User: The target is a Tox-PL-2 domain-containing protein from Cyanophyceae.
Target sequence: MGLVGANIISISIKHIRQIQTIIDDFENFQCVETAQAIQEYLVSQEIKGKRIKIYTGSSMGWDANIYDDLLGYAISVNGRHEGVSIIVNGMEVIYDNLHPNGLPRNQWLDNLKFDGKLYLGKQFQITEQYF
Starting minibinder: VTERERLEVQLEFLKKVLEALKEKEEYMQVSSMGELKEFIRENSEYFSPYDELGAQIVALVYSIPHLKTKHQVKKAIRLAERFIKKAKEMLQ

Predicted complex (target, then binder):
Amino acid sequence: MGLVGANIISISIKHIRQIQTIIDDFENFQCVETAQAIQEYLVSQEIKGKRIKIYTGSSMGWDANIYDDLLGYAISVNGRHEGVSIIVNGMEVIYDNLHPNGLPRNQWLDNLKFDGKLYLGKQFQITEQYF
Amino acid sequence: VTERERLEVQLEFLKKVLEALKEKEEYMQVSSMGELKEFIRENSEYFSPYDELGAQIVALVYSIPHLKTKHQVKKAIRLAERFIKKAKEMLQ
């Protein structure tokens, strides 16, 4: 009987489903509120994680638009976006207001674009805060 | 362009955007996309990328063709309604 595998999956699925329920209450341009709600839930369950924040370097103007390739439209107009990182089955997964199923860290970062990244070789500035 | 004039134009436009989103929620089609985009282009002084609400309204309009499910459209409707509320509060 695969008790170890089943127990690990059950624990992870419970919290994953709750994160998805939390995300469902938020819309585009609400990344901060979403990340805060997820963090508050995780803290209440004694689950460690981190806030991951990205910045294009410009808070206004055209280079302040962050586009999501999977969705096909802008998900920030102030150059900033954020999500919550937790470890799921040994892999870092990022949850934000746009991806209730989460994305592995590298896919989450690669999916997000701004003009400076696409045309000028710029990269997001990344800040992480553990909780 | 005064702040009041900008917000009044944005508010009236948001009502049209909401109507388009409700059409998409029901039929998954929007008959007015060209009109919405043309309004933004012809009235660009009211939708500056240096005005956060204006930039958000533009981003919302340009997202409409990419909304693939009624769930996504419902979220966009809630967003438009929140923008309308914000504009009304700022006009007080």
């Amino acid at each position: 009987m695969g008790l170890v595998g089943a127990n690990i999956i059950s624990i992870s699925i419970k919290h994953i489903r709750q994160i998805q329920t939390i995300i469902d209450d938020f819309e585009n341009f609400q990344c901060v509120e979403t990340a805060q709600a997820i963090q508050e839930y995780l803290v209440s369950q004694e689950i460690k994680g981190k806030r991951i924040k990205i910045y294009t370097g410009s808070s206004m103007g055209w280079d302040a638009n962050i586009y999501d390739d999977l969705l096909g439209y802008a998900i920030s107009v102030n150059g900033r976006h954020e999500g919550v990182s937790i470890i799921v089955n040994g892999m870092e997964v990022i949850y934000d207001n746009l991806h209730p199923n989460g994305l592995p860290r590298n896919q989450w970062l690669d999916n997000l674009k701004f003009d400076g990244k696409l045309y000028l070789g710029k990269q997001f500035q990344i800040t992480e805060q553990y909780f | 362009v005064t702040e009041r004039e900008r917000l009044e134009v944005q508010l009236e436009f948001l009502k049209k955007v909401l109507e388009a989103l409700k059409e998409k929620e029901e039929y998954m089609q929007v008959s007015s996309m060209g009109e919405l985009k043309e309004f933004i282009r012809e009235n660009s002084e009211y939708f500056s990328p240096y005005d956060e609400l204006g930039a958000q309204i533009v981003a919302l309009v340009y997202s409409i063709p990419h909304l693939k499910t009624k769930h996504q459209v419902k979220k966009a409707i809630r967003l438009a309604e929140r923008f309308i509320k914000k504009a009304k509060e700022m006009l007080q």

Model: Nothing here is measured: all structures and effects on binding are computed predictions.

User: If the binder carried G34E, would its predicted binding get stronger?

Model: Yes, it is predicted to strengthen, and this variant becomes the incumbent. Position 34, in binder helix 2, has no lasting target contact either way. Elsewhere, binder H66 gains a hydrogen bond to the backbone of target G72. Glutamate favors helices more than glycine does, so it may help by steadying the fold.

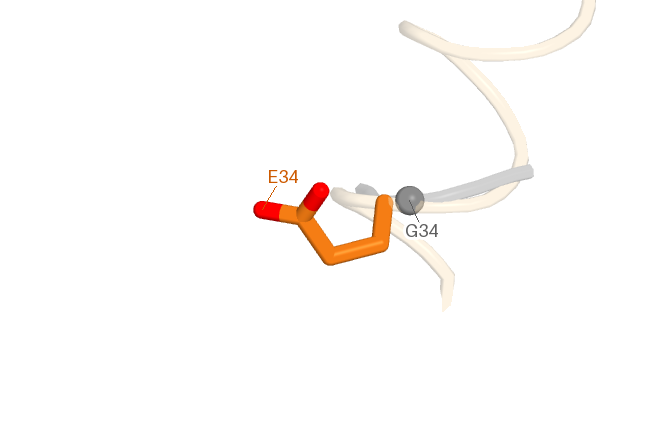
G34E has no target residue close enough to draw; close-ups show old side chains in gray, new ones in orange and target residues in blue. Only one of the repeated predictions is pictured each time, with dashes for its possible hydrogen bonds; only those that persist from model to model count as bonds in the text.

User: Is the K75M variant predicted to bind better, worse or the same as the incumbent?

Model: Far worse. K75, in binder helix 4, donates hydrogen bonds to the backbone of target I23 and F26 and rests against D24. Methionine has similar reach but no amino group for those bonds, which may be why the model cannot place the variant reliably.

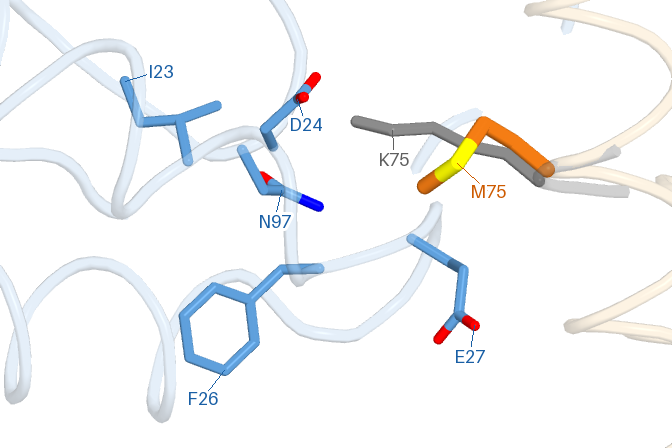
K75M beside target I23, D24, F26 and E27.

User: Is it correct that A55L/H66L/L67F/R78K outperforms the incumbent in predicted binding?

Model: Incorrect; it falls far short, with no dependable binding mode. In the incumbent, helix 3 sets A55 against target V77 and H66 against target G72 and Y73, while loop residue L67 also meets Y73. R78, in helix 4, bonds to target D24's backbone and forms a salt bridge with E27. Crowding or lost hydrogen bonds could be responsible, but no mutation can be singled out.

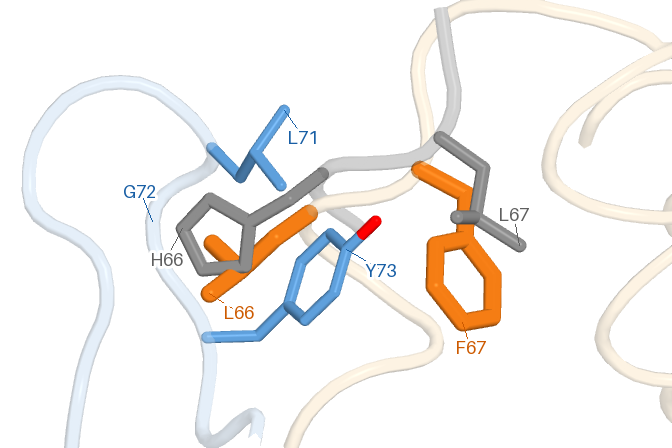
H66L and L67F near target L71, G72 and Y73.

User: Assess whether R78S damages binding in the model.

Model: It does; predicted binding suffers. Serine still touches and hydrogen-bonds to target E27, but the salt bridge and the bond to D24's backbone go. Binder K75 also loses its bond to target I23. Arginine's length and charge seem to matter on this acidic patch.

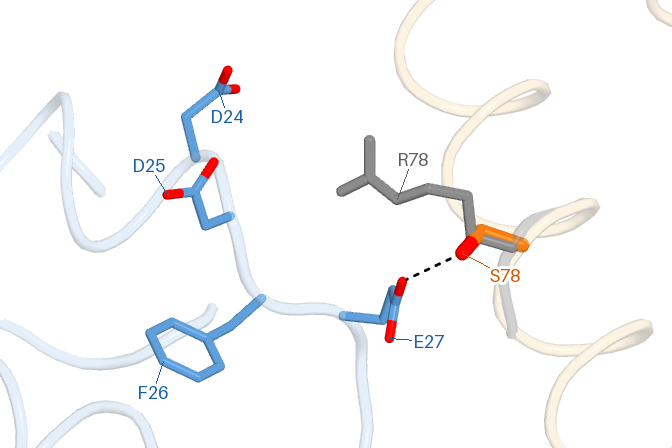
R78S with target D24, D25, F26 and E27.

User: Indicate whether E52H/R82Y raises, lowers or preserves predicted binding.

Model: It lowers it greatly. E52, in binder helix 3, only grazes target V77 and N78, whereas histidine bonds to the backbone of target S59. In helix 4, tyrosine gives up R82's salt bridge with target E27 and finds no lasting partner. Binder K75 trades its contacts with target I23 and D24 for one with E27. The new bond evidently fails to compensate, though the mutations' shares are unknown.

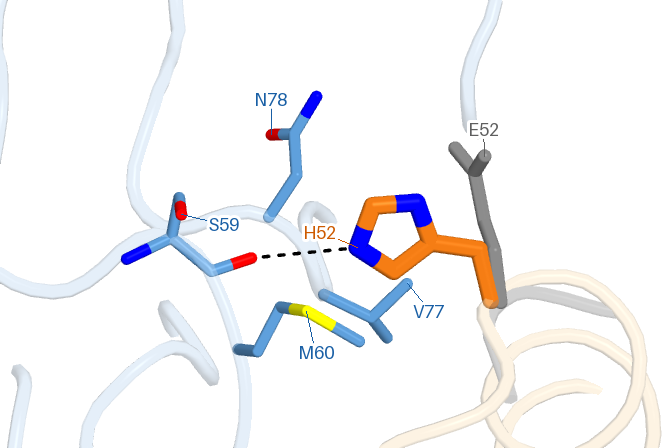
E52H among target S59, M60, V77 and N78.

User: What would you expect S63L to do to binding strength, if anything?

Model: Probably weaken it a great deal. Serine and leucine both lie against target Y73 from binder helix 3, but other contacts shift. Binder Q56 leaves target F29, and binder K75 exchanges I23 and D24 for E27, while binder H71 settles against target D24. Leucine may be too bulky here, nudging the binder out of position.

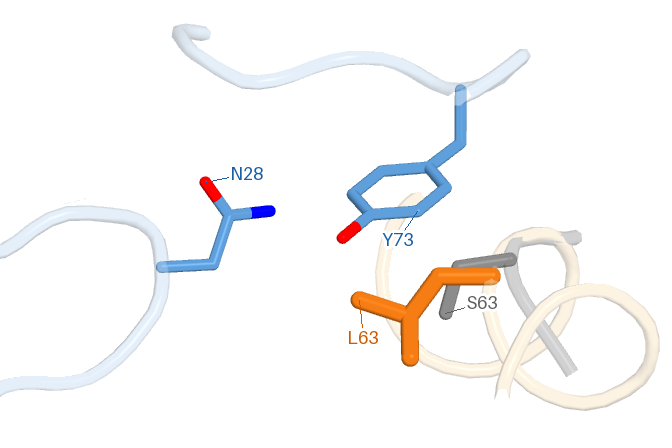
S63L next to target N28 and Y73.

User: With R82P, would the binder's predicted grip get stronger?

Model: No, it would weaken sharply, and the modelled placement becomes uncertain. Proline cannot make R82's salt bridge with target E27. It also lacks the backbone NH that a helix needs, so it may distort helix 4, which carries much of the interface.

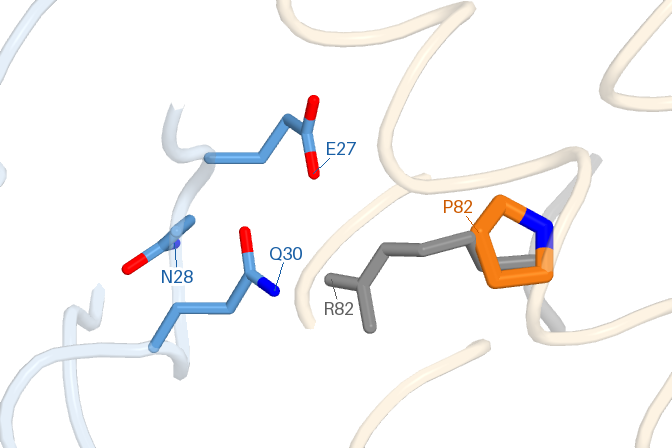
R82P laid onto the incumbent's pose, near target E27, N28 and Q30.

User: Is Y50R/E52R/Q56L/L79M better, worse or the same for predicted binding?

Model: Much worse, with no trustworthy complex to inspect. In the incumbent, loop residue Y50 lies against target M60 and G61, E52 skims V77 and N78, Q56 touches F29 and V77, and L79 in helix 4 meets E27 and F29. Reshaping so much packing while adding positive charge may spoil the fit, but the causes cannot be separated.

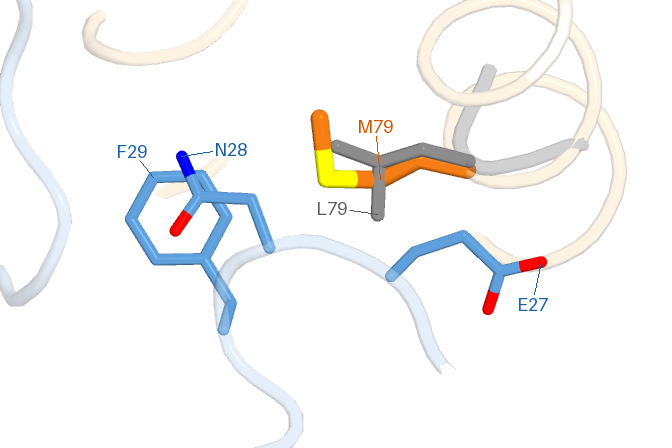
L79M beside target E27, N28 and F29.

User: Is it right to say that R78D/R82F beats the incumbent in predicted binding?

Model: No; it underperforms badly, and the model finds no convincing way to dock it. Both arginines that pair with target E27 are gone. Aspartate also brings negative charge toward target D24 and E27, so repulsion plausibly adds to the loss.

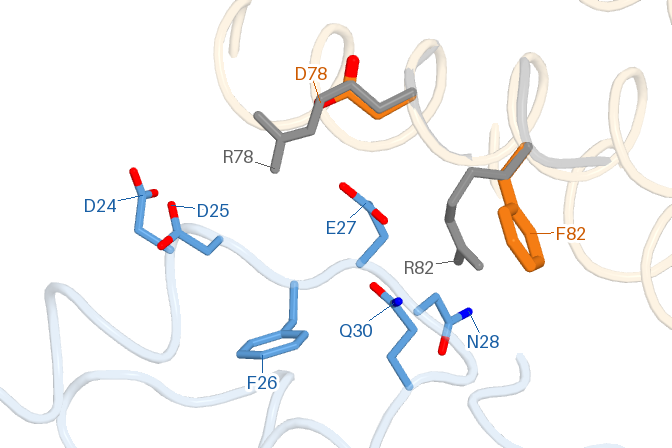
R78D and R82F overlaid on the incumbent's pose, with target D24 through N28 and Q30.

User: Assess whether R82F alone harms predicted binding.

Model: It does, though less severely than when paired with R78D. Phenylalanine loses the salt bridge to target E27 without gaining a stable contact, and binder K75 loses its bond to target I23. An uncharged ring seems a poor partner for this polar loop. The comparison also suggests that R78D does damage of its own.

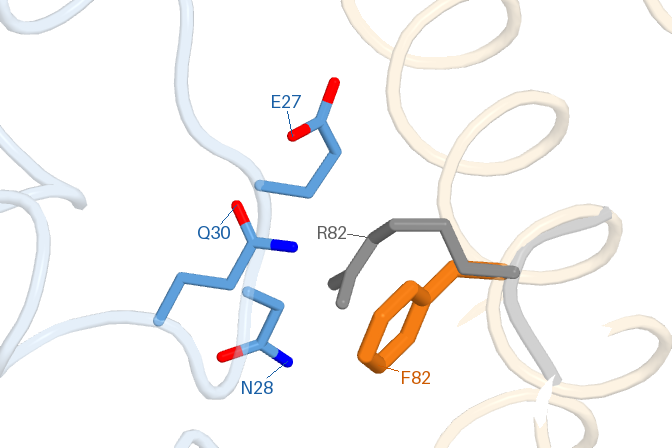
R82F near target E27, N28 and Q30.

User: Does Y50F/E52D/K75M/R82L raise, lower or preserve modelled binding?

Model: It lowers it steeply, leaving the binder's position unresolved. Y50F removes a hydroxyl near target M60 and G61, and E52D shortens a marginal contact. K75M and R82L remove the groups that bond to the target backbone and E27. K75M is very costly alone, so this trial says little about the others.

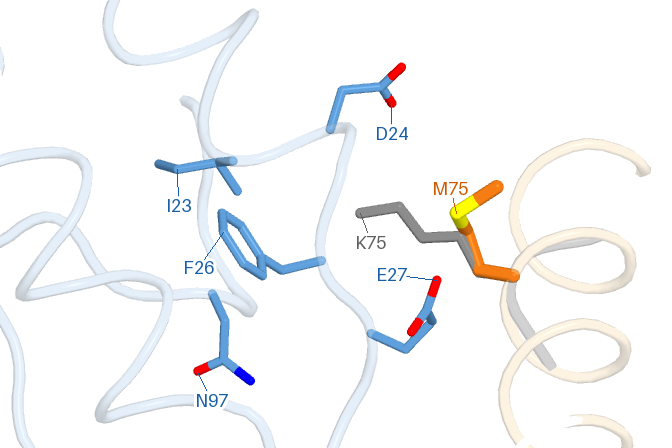
K75M superimposed on the incumbent's pose, beside target I23, D24, F26 and E27.

User: What effect on binding, if any, would you expect from E3K/Q72E?

Model: Probably stronger binding, and this becomes the new incumbent, retaining G34E. Binder position 3 in helix 1 and position 72 in helix 4 stay clear of lasting target contact before and after. The contacts do not explain the gain, and neither mutation can be credited separately.

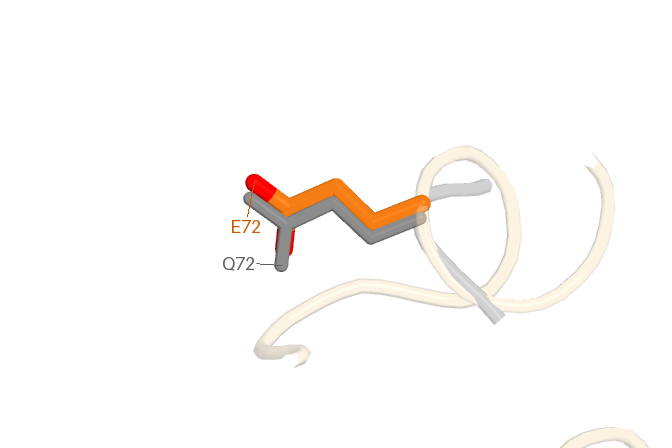
Q72E, with no target residue near enough to be drawn.

User: If the binder carried S31T/H71R, would predicted binding strengthen?

Model: No, it would stay about the same, so neither mutation is kept. Binder loop position 31 has no regular target partner either way. In helix 4, arginine turns H71's hydrogen bond with target D24 into a salt bridge. The charges match, but a new salt bridge need not bring a net gain.

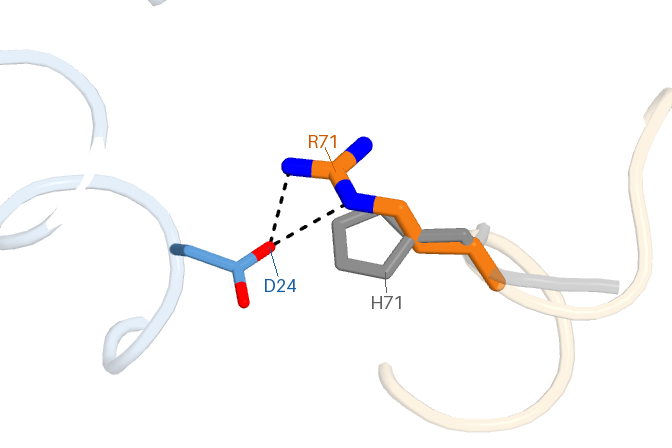
H71R with target D24.

User: Is E45K predicted to bind better, worse or the same as the incumbent?

Model: About the same, and the incumbent stays. Neither glutamate nor lysine at this binder loop position holds a target contact. Extra positive charge away from the interface appears to do little here.

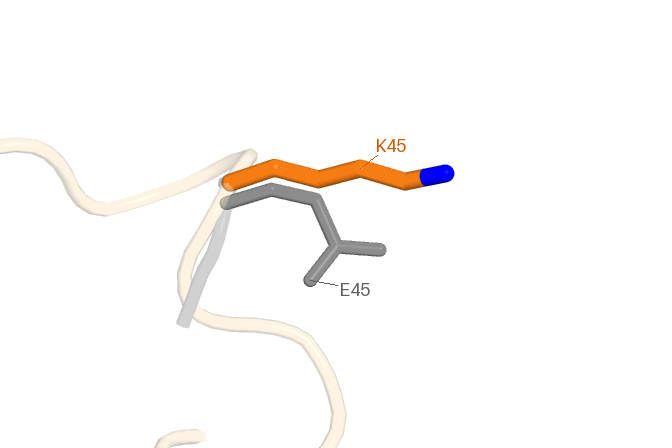
E45K, with no target residue within drawing range.

User: Is it correct that Q56R/L67M/R78K/R82K is predicted to outperform the incumbent?

Model: Incorrect; it does far worse, and its docking is unreliable. In the incumbent, Q56 meets target F29 and V77, L67 meets Y73, and both arginines pair with E27, with R82 also touching Q30. Lysine keeps their charge but has less reach and fewer hydrogen-bond donors. That may matter, as may putting a charge beside hydrophobic F29 and V77.

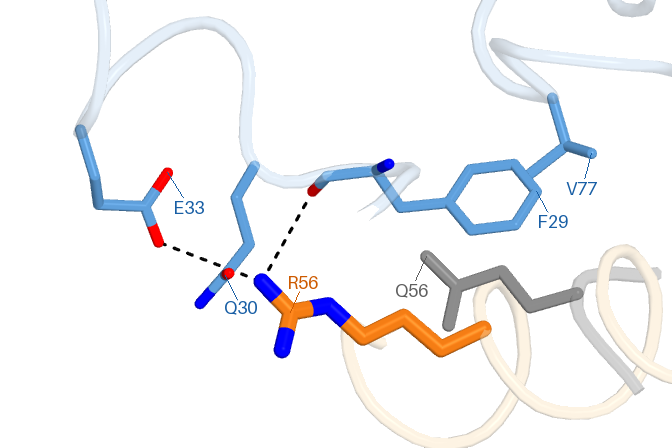
Q56R among target F29, Q30, E33 and V77.

User: Assess whether A55E/R78W/L79F/R82I damages predicted binding.

Model: It does, heavily, and no credible arrangement emerges. A55E puts a charge where alanine meets target V77, and L79F adds bulk against target E27 and F29. R78W and R82I remove both salt bridges to E27. Those losses fit earlier trials, though any of these mutations could contribute.

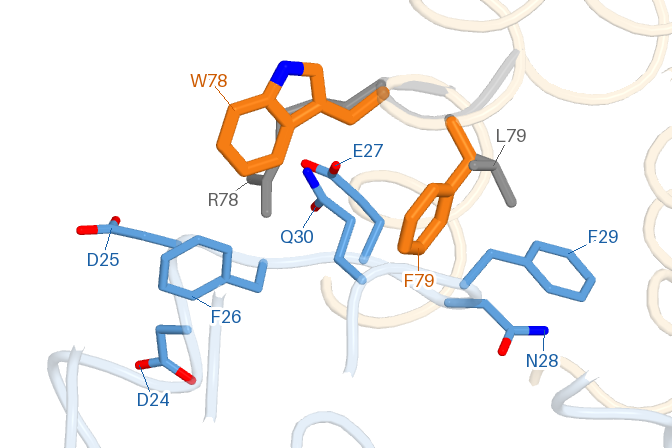
R78W and L79F laid onto the incumbent's pose, along target D24 through Q30.

User: Indicate whether K37E/H71R/E81K/A87V raises, lowers or preserves predicted binding.

Model: It raises it, and all four mutations enter the incumbent. R71 forms a salt bridge with target D24 in place of histidine's hydrogen bond, and binder E52 gains a hydrogen bond to target N78. Position 37 in helix 2 and positions 81 and 87 in helix 4 make no consistent target contact. H71R brings no gain alongside S31T, so the credit stays with the combination.

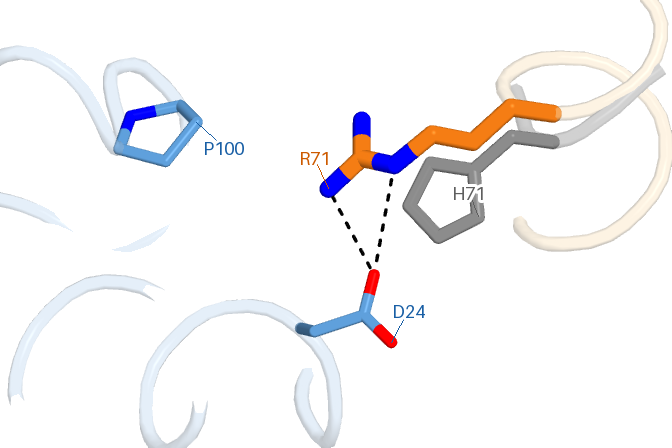
H71R near target D24 and P100.

User: What would you expect E52K/Q56L/R78K/F83E to do to binding?

Model: Probably weaken it greatly. K52 loses the hydrogen bond to target N78, and L56 keeps target F29 but leaves V77. K78 retains the salt bridge with target E27 but not the bond to D24's backbone. In helix 4, glutamate abandons F83's contact with target F29. These losses may well add up, with none isolated as the cause.

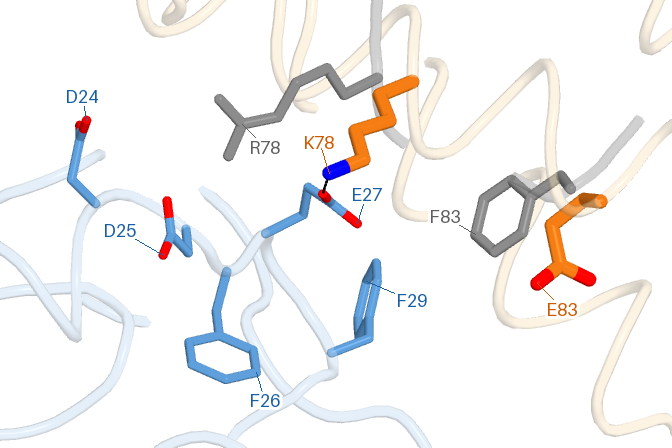
R78K and F83E with target D24 through E27 and F29.

User: Would Y50R/Q56L make predicted binding stronger?

Model: No, it would weaken instead. Arginine loses Y50's contact with target M60 and G61, while leucine still meets target F29 and V77. Binder E52 also loses its bond to target N78, and binder F83 parts from target F29. The missing ring is a plausible cause, but Q56L may contribute.

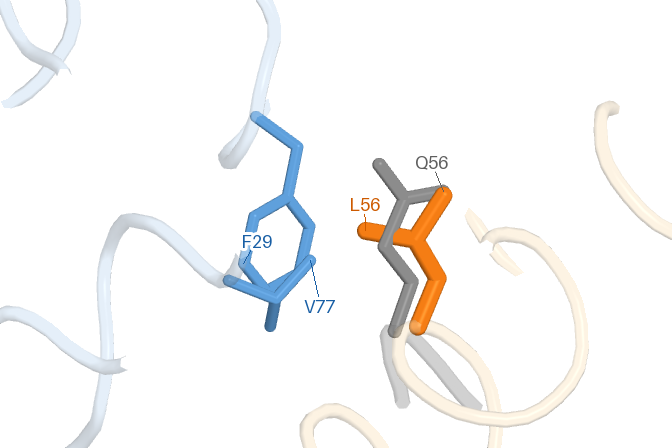
Q56L beside target F29 and V77.

User: Which design is best overall, and what does this target want?

Model: The best carries E3K/G34E/K37E/H71R/Q72E/E81K/A87V. It is predicted to bind far better than the start, with a confidently modelled interface.
Final sequence: VTKRERLEVQLEFLKKVLEALKEKEEYMQVSSMEELEEFIRENSEYFSPYDELGAQIVALVYSIPHLKTKREVKKAIRLAKRFIKKVKEMLQ

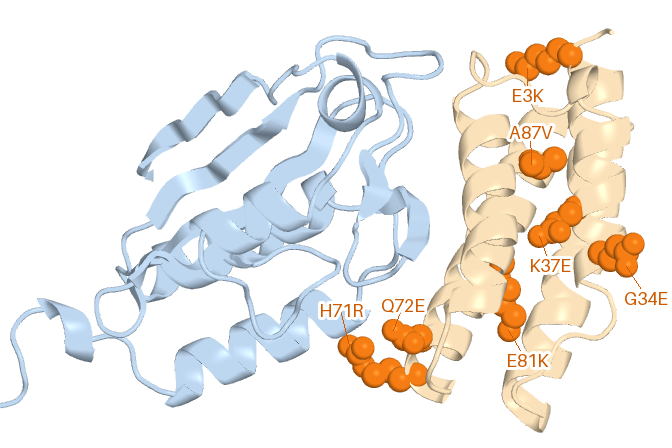
The final complex, with the target pale blue, the binder pale orange and side chains that differ from the start as orange spheres.

The predictions favor long, positive side chains on binder helix 4, facing the target's acidic stretch from I23 to E27. K75 bonds to the backbone, while R78 and R82 pair with E27, and each suffers when replaced alone. Position 71 appears to accept histidine or arginine opposite target D24.

Around target F29 and V77, the favored design has small A55 and A59, glutamine at 56, and hydrophobic L79 and F83. Binder S63, H66 and L67 cover target Y73, with 63 apparently needing to stay small. Binder Y50 lies against target M60 and G61, and E52 bonds to target N78. Apart from S63, these positions change only in combinations or not at all, so their individual needs are less certain.

The predictions argue against stripping the positive charges from 75, 78 and 82, putting proline in helix 4, adding bulk at 63, or replacing several packing residues at once. They favor preserving this interface and varying positions outside it, where most of the retained mutations lie.